The target is transcription elongation factor Spt5 from Candidatus Pacearchaeota.

Target sequence: MIFAVKVITNKESQAAEFIAERAKKKNLNIFSVTQAPGLRGYVFVESTDSETVKEAITKLPYVKGMLTKKLSYEDIEPVVKPSPETISIEKNDIVEILTEPFKREKAKVVRVDKAKGKVTIELLEATVPIPIVVDIDNVKVIRRTKEE

Starting binder: DDDWSFILKLKKENGKVSQSIYDSDGEDKKGKLTRSERRLLRRIFRRFSERTSKSSKSISLTARIIANGKKSFEEALKYTERIIFFILKLLLN

This is the structural model for those sequences.
């Protein structure tokens, strides 16, 4: 299982090192700690369960906490295998906004402009549909709509 | 003496892709890998190259892979392959 650990921005490498060292020292069942400069403020920890990750990060410098939502390989593999880059965002998908001012808000994809890397979305909780244009990089798909 | 943690780096920079692997002391581990580990790293590198071929972005990932008394490096590396490509999907999207 994959867990996202929130860390102080620009301290991802130091936090990842501290997590890995504790995992070694305590012989924790953690497989890897992965970071990418393009995903600032996060380190990804692969483990068997969330309690192991919580033990690894307790009272570590630069670590703010662990996101409670677990990430599944299964959510990725069915989507990625046929066409990894092109299966990301489709019209009518439900997405979560990743940037302010609407961070964590859920929205429905109304239009996708893959050439410009933009997507038009409408907030699900708004009583009046307000179209918002955001970068594709600033949303994530949380539900594929085959529609029901 | 015991290489419990290994660092795998994958980079695309100026159109060039690269892969390196070393232990926690910074020593190059490439010459100490088993045949199956080398094959797995070649697969990871090939997939990374394919997935990034259409992108002009500079991309970098660093995975600290933990092998300890409960699991081998090969086992940990197999799990790490999946998380690397999950993160790569986030970076390219």

Nothing here is measured: every structure and every effect on binding is a prediction.

## Variant 1

Binder Ala63 rests on target Thr34, Arg64 on target Ala16, Glu17 and Ala20, and Ile83 on target Ile2, Phe44 and Glu46. With p.Ala63Ser, p.Arg64Tyr and p.Ile83Thr, would the binder hold on more firmly?

Result: Yes, it is predicted to, and this becomes the incumbent. In a shifted pose, Ser63 hydrogen-bonds to target Thr34 and Thr83 to target Glu46, while Tyr64 keeps the backbone bond to target Val33. Small hydroxyl side chains plausibly suit these polar partners, though no change is isolated.

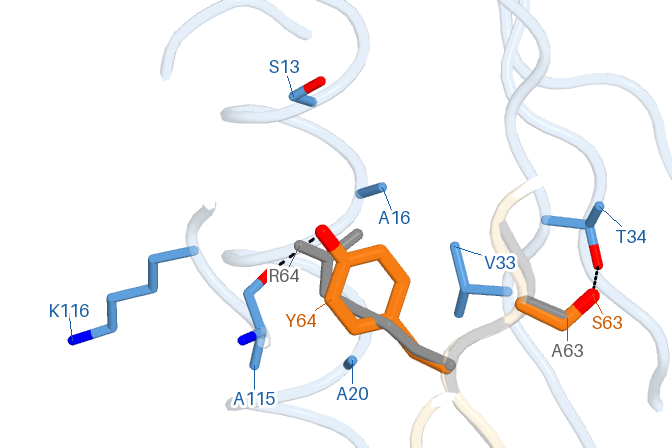
p.Arg64Tyr and p.Ala63Ser near target Ala16, Ala20, Val33 and Thr34, with old side chains gray, new ones orange and target residues blue. These views use one predicted model apiece and draw its polar contacts as dashes; only those that persist from model to model count as bonds in the text.

## Variant 2

Binder Tyr79, in the second helix, lies against target Phe31 and Glu46; Val17 and Arg46 make no lasting contact. True or false: p.Val17Leu, p.Arg46Ile and p.Tyr79Phe together strengthen binding.

Result: False; predicted binding is essentially unchanged, and the incumbent stays. Phe79 keeps both partners, suggesting the hydroxyl is dispensable.

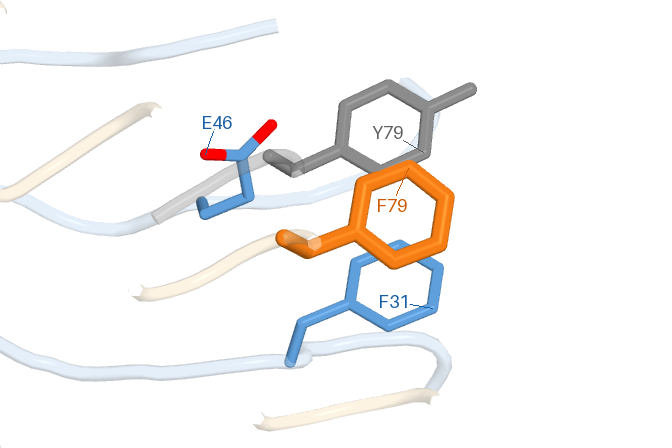
p.Tyr79Phe beside target Phe31 and Glu46.

## Variant 3

Binder Ser63 and Thr83 bond to target Thr34 and Glu46 respectively; Lys30 has no regular partner. Do p.Lys30Arg, p.Ser63Glu and p.Thr83Ser reduce affinity?

Result: Yes, predicted affinity falls sharply. No reliable binding arrangement emerges, so explanations are tentative: glutamate may be too large and charged for position 63, and Ser83 lacks threonine's methyl for packing.

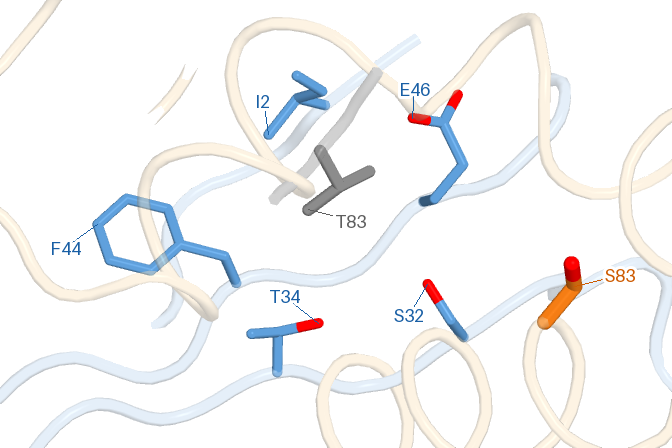
p.Thr83Ser, laid onto the incumbent's pose, near target Ile2, Phe44 and Glu46.

## Variant 4

Binder Phe85, in the second helix, has no lasting target contact. Claim: the p.Phe85Ile variant and the incumbent bind about equally. True or false?

Result: True, as modelled, and the incumbent stays. Ile85 likewise finds no partner, which probably explains the tie.

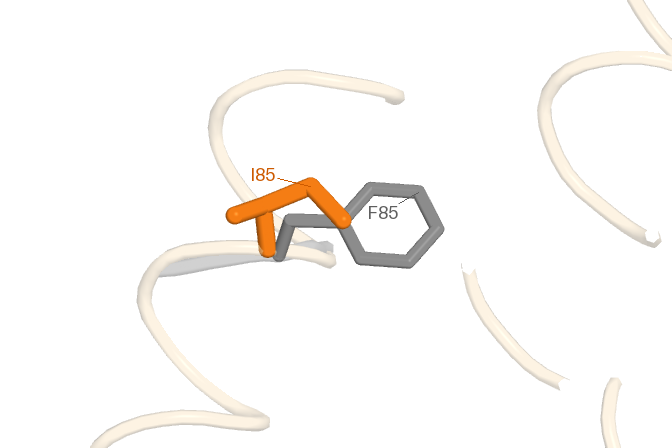
p.Phe85Ile, with no target residue close enough to draw.

## Variant 5

Binder Asp3 sits near the like-charged target Glu21. Lys71 bonds to the target backbone at Leu28 and Ile30, and Arg82 touches target Tyr73. Are p.Asp3Glu, p.Lys71Leu and p.Arg82Leu deleterious?

Result: Yes, severely so in the prediction, which yields no trustworthy complex. Leucine cannot offer lysine's side-chain hydrogen bonds, a possible cause, but the three changes cannot be separated.

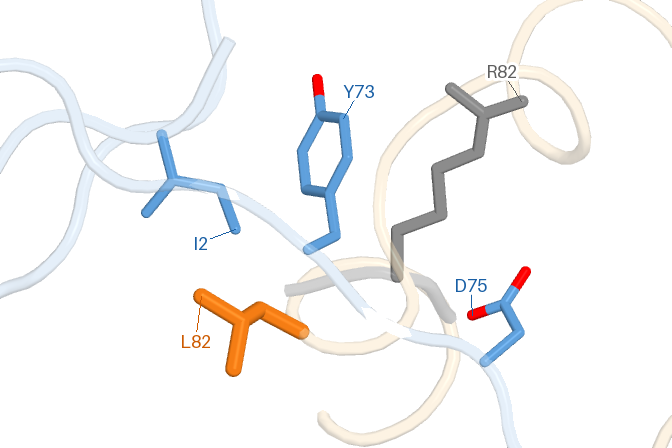
p.Arg82Leu, laid onto the incumbent's pose, near target Ile2, Tyr73 and Asp75.

## Variant 6

Binder Arg82 meets target Tyr73, Leu91 nestles against target Gly38 and Leu39, and Tyr22 has no steady partner. What is the binding consequence of p.Tyr22Phe, p.Arg82Trp and p.Leu91Ser?

Result: Reduced predicted binding. The pose moves, Trp82 lies on target Pro82 instead, and Ser91 only grazes target Ala36 and Leu39. Serine is probably too small and polar to cover this nonpolar loop.

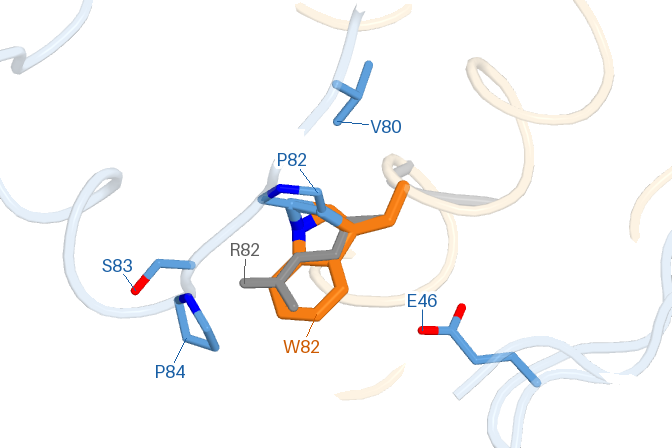
p.Arg82Trp near target Glu46, Val80 and Pro82.

## Variant 7

Binder Tyr64 pairs its backbone with target Val33, Thr83 contacts target Ile2 and Glu46, and Arg51 makes no lasting contact. With p.Arg51Lys, p.Tyr64Pro and p.Thr83Ser, would the binder hold on more firmly?

Result: No, far less firmly in the model. Ser83 bonds to target Ser32 and Glu46 but leaves Ile2. The pose shifts, and the backbone bonds from Pro64 to target Val33 and from Ile66 to target Phe31 are gone. Proline has no amide hydrogen and likely disrupts the strand pairing.

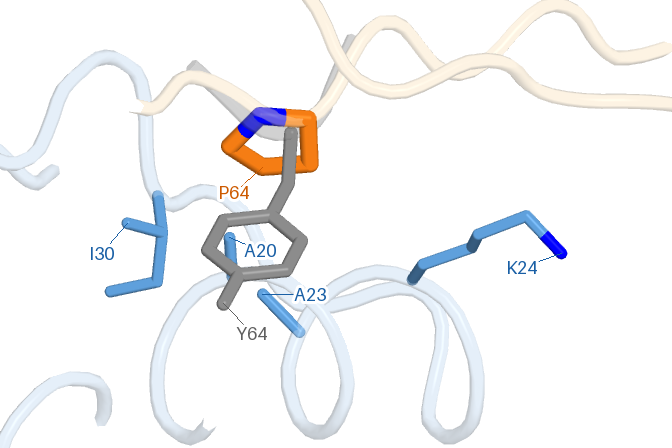
p.Tyr64Pro near target Ala20, Ala23, Lys24 and Ile30.

## Variant 8

Binder Trp4 lies on target Ala20 and Glu21, Lys70 bonds to the backbone of target Asn27, and Thr80 bonds to target Ser32. True or false: p.Trp4Arg, p.Lys70Ser and p.Thr80Gln strengthen binding.

Result: False; predicted binding weakens. Arg4 has no steady partner, Ser70 bonds to target Asn29, and Gln80 to target Ser32 and Thr34. However, the pose shifts, and binder Asn68 and Lys71 lose bonds to target Asn27 and Ile30. The longer glutamine or the shorter serine may unsettle this loop.

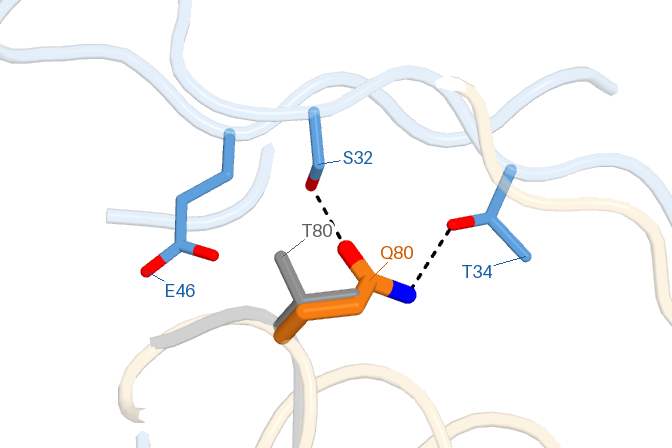
p.Thr80Gln near target Ser32, Thr34 and Glu46.

## Variant 9

Binder Arg47, in the first helix, makes no regular target contact. Does p.Arg47Thr reduce affinity?

Result: No, computed affinity seems steady, and the incumbent stays. Despite a shift in pose, Thr47 also has no partner.

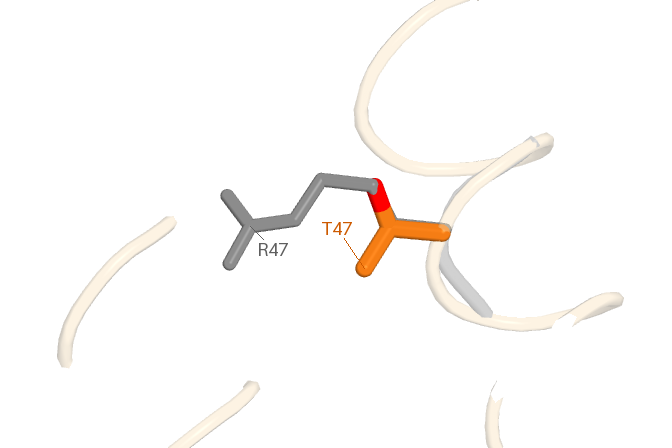
p.Arg47Thr, with no target residue near enough to show.

## Variant 10

Binder Ala76 sits against target Phe31; Ser18 and Gln19 lack lasting contacts. Claim: the variant with p.Ser18Asp, p.Gln19Lys and p.Ala76Leu binds about as well as the incumbent. True or false?

Result: False; it is predicted to bind much worse. Leu76 loses Phe31, the pose moves, and binder Lys71 and Thr80 lose bonds to target Ile30 and Ser32. Leucine may be too bulky here, although the other changes could disturb the binder's own sheet.

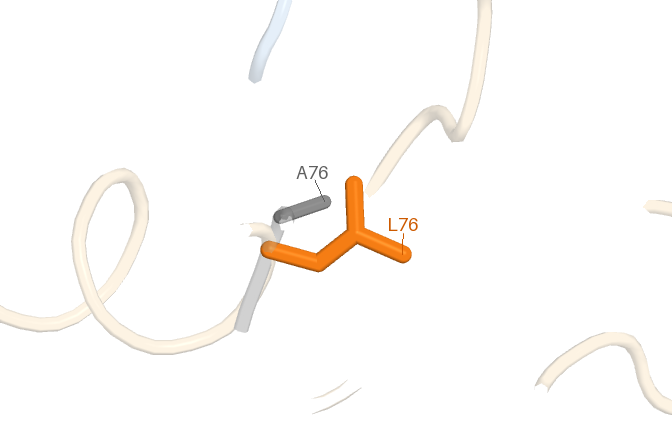
p.Ala76Leu, with no target residue within drawing range.

## Variant 11

Binder Ser5, in the first strand, just brushes target Lys24. Is p.Ser5Ile deleterious?

Result: No; it is predicted to be advantageous and gives the new incumbent. Ile5 packs against target Ala20, Glu21 and Lys24. This lone change earns the credit, probably because isoleucine suits a strand and covers the helix's alanine and the nonpolar stems of its charged neighbours.

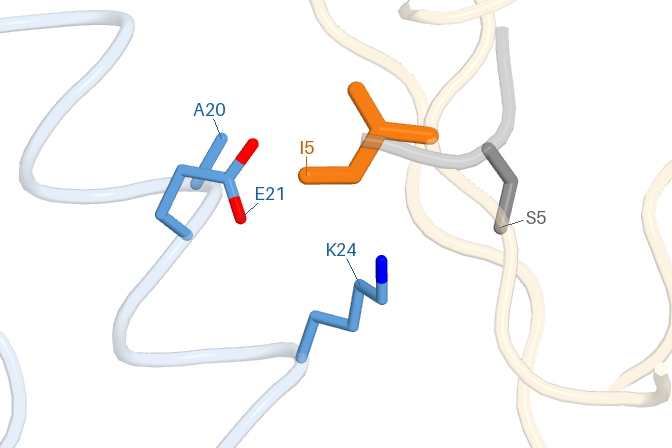
p.Ser5Ile beside target Ala20, Glu21 and Lys24.

## Variant 12

Binder Tyr79 rests on target Phe31 and Glu46; Ser24 and Glu50 have no steady partners. What is the binding consequence of p.Ser24Lys, p.Glu50Arg and p.Tyr79Ile?

Result: Unaltered predicted binding, so the incumbent stays. Ile79 keeps both contacts, suggesting no ring is needed. Lys24 of the binder forms a salt bridge with target Glu21, without evident net benefit.

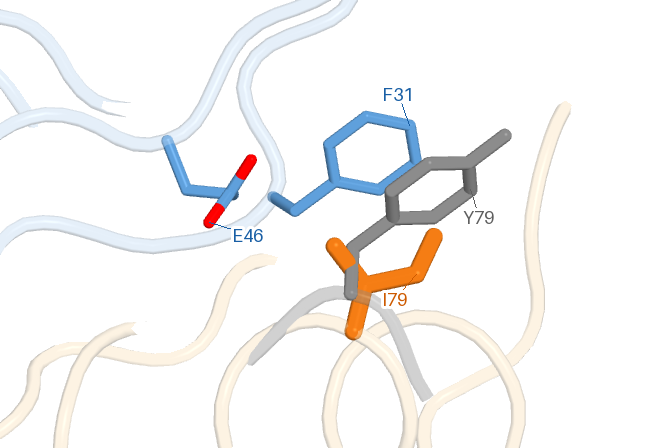
p.Tyr79Ile beside target Phe31 and Glu46.

## Variant 13

Binder Trp4 now lacks a steady contact, Tyr79 meets target Phe31 and Glu46, and Ile87 meets target Thr34 and Phe44. With p.Trp4Arg, p.Tyr79Ile and p.Ile87Val, would the binder hold on more firmly?

Result: Yes, according to the prediction, and all three are carried forward. Ile79 and Val87 keep the same partners, Arg4 skims target Lys24, and binder Leu61 gains target Thr34. The smaller valine may allow closer seating, but the contacts do not settle the cause.

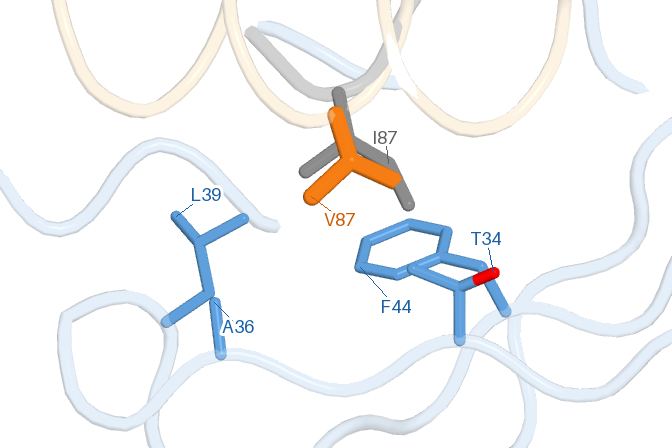
p.Ile87Val near target Thr34, Ala36, Leu39 and Phe44.

## Variant 14

Binder Tyr64 lies along target Ala16, Glu17 and Ala20. True or false: p.Tyr64Arg strengthens binding.

Result: False; modelled binding hardly changes, and Tyr64 stays. Arg64 keeps the packing and backbone pairing and adds a bond to target Ser13. Either side chain seems to serve, so Variant 1 probably owes its gain to positions 63 or 83.

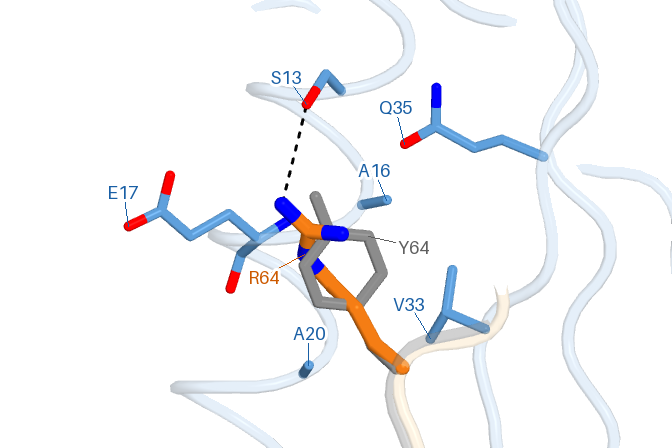
p.Tyr64Arg near target Ser13, Ala16, Glu17, Ala20 and Val33.

## Variant 15

Binder Leu61, Ser63 and Val87 all touch target Thr34, and Val87 also meets target Phe44. Do p.Leu61Val, p.Ser63Asn and p.Val87Ile reduce affinity?

Result: Yes, computed affinity decreases. Val61 scarcely reaches the target, Asn63 keeps the hydrogen bond, and Ile87 adds target Leu39. Lost packing at 61 or crowding at 63 and 87 could be responsible.

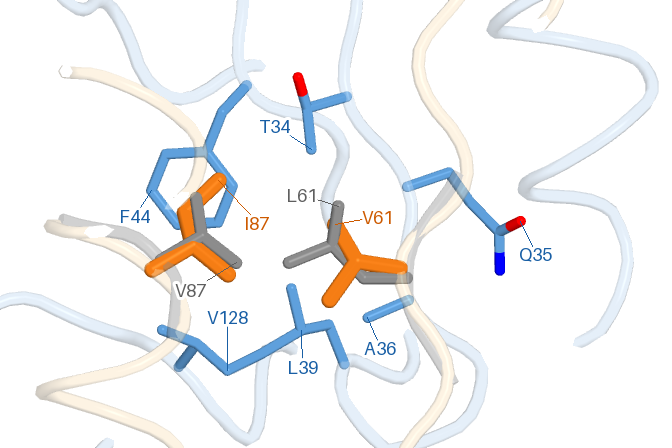
p.Val87Ile and p.Leu61Val near target Thr34, Ala36, Leu39 and Phe44.

## Variant 16

Binder Asn68 touches target Asn27 and bonds to the Leu28 backbone, Lys70 lies on target Asn27 and Asn29, and Leu91 covers target Ala36, Gly38 and Leu39. Claim: the variant with p.Asn68Gln, p.Lys70Pro and p.Leu91Ile binds about as well as the incumbent. True or false?

Result: False; it is predicted to bind worse. Gln68 adds a bond to the target Ala23 backbone, but Pro70 loses its contacts, binder Gly69 releases target Asn27, and Ile91 misses target Gly38. Proline may distort the loop, and isoleucine may fit less well than leucine.

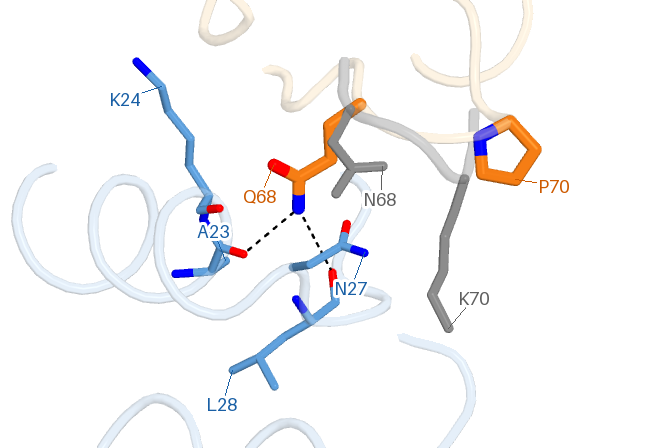
p.Asn68Gln and p.Lys70Pro near target Ala23, Lys24, Asn27 and Leu28.

## What the predictions favor

The best design is Variant 13, predicted to bind far better than the start, with p.Trp4Arg, p.Ser5Ile, p.Ala63Ser, p.Arg64Tyr, p.Tyr79Ile, p.Ile83Thr and p.Ile87Val.

Final binder: DDDRIFILKLKKENGKVSQSIYDSDGEDKKGKLTRSERRLLRRIFRRFSERTSKSSKSISLTSYIIANGKKSFEEALKITERTIFFVLKLLLN

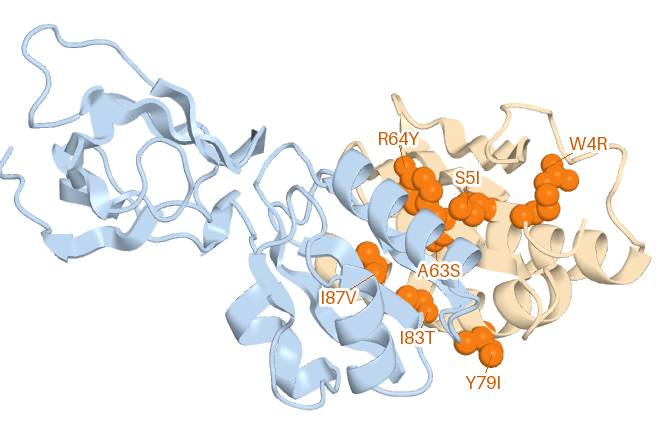
The final complex, with the target pale blue, the binder pale orange and changed side chains as orange spheres.

The predictions favor a binder strand whose positions 62, 64 and 66 pair with the backbone of target Gln35, Val33 and Phe31. Beside it, isoleucine at binder position 5 covers the target helix, the one gain traced to a single change.

Small hydroxyl side chains at binder positions 63, 80 and 83 suit target Thr34, Ser32 and Glu46. Nonpolar Phe86, Val87, Leu90 and Leu91 cover the patch formed by target Ile2, Leu39 and Phe44. Binder Asn68 and Lys71 bond to the target backbone at Leu28 and Ile30. Position 64 accepts tyrosine or arginine, and 79 accepts tyrosine, phenylalanine or isoleucine.

The models argue against proline at binder positions 64 or 70, larger residues at 63, 76 or 80, serine at 83, and replacing Lys71, Arg82 or Leu91, although each of these warnings rests on changes made in combination.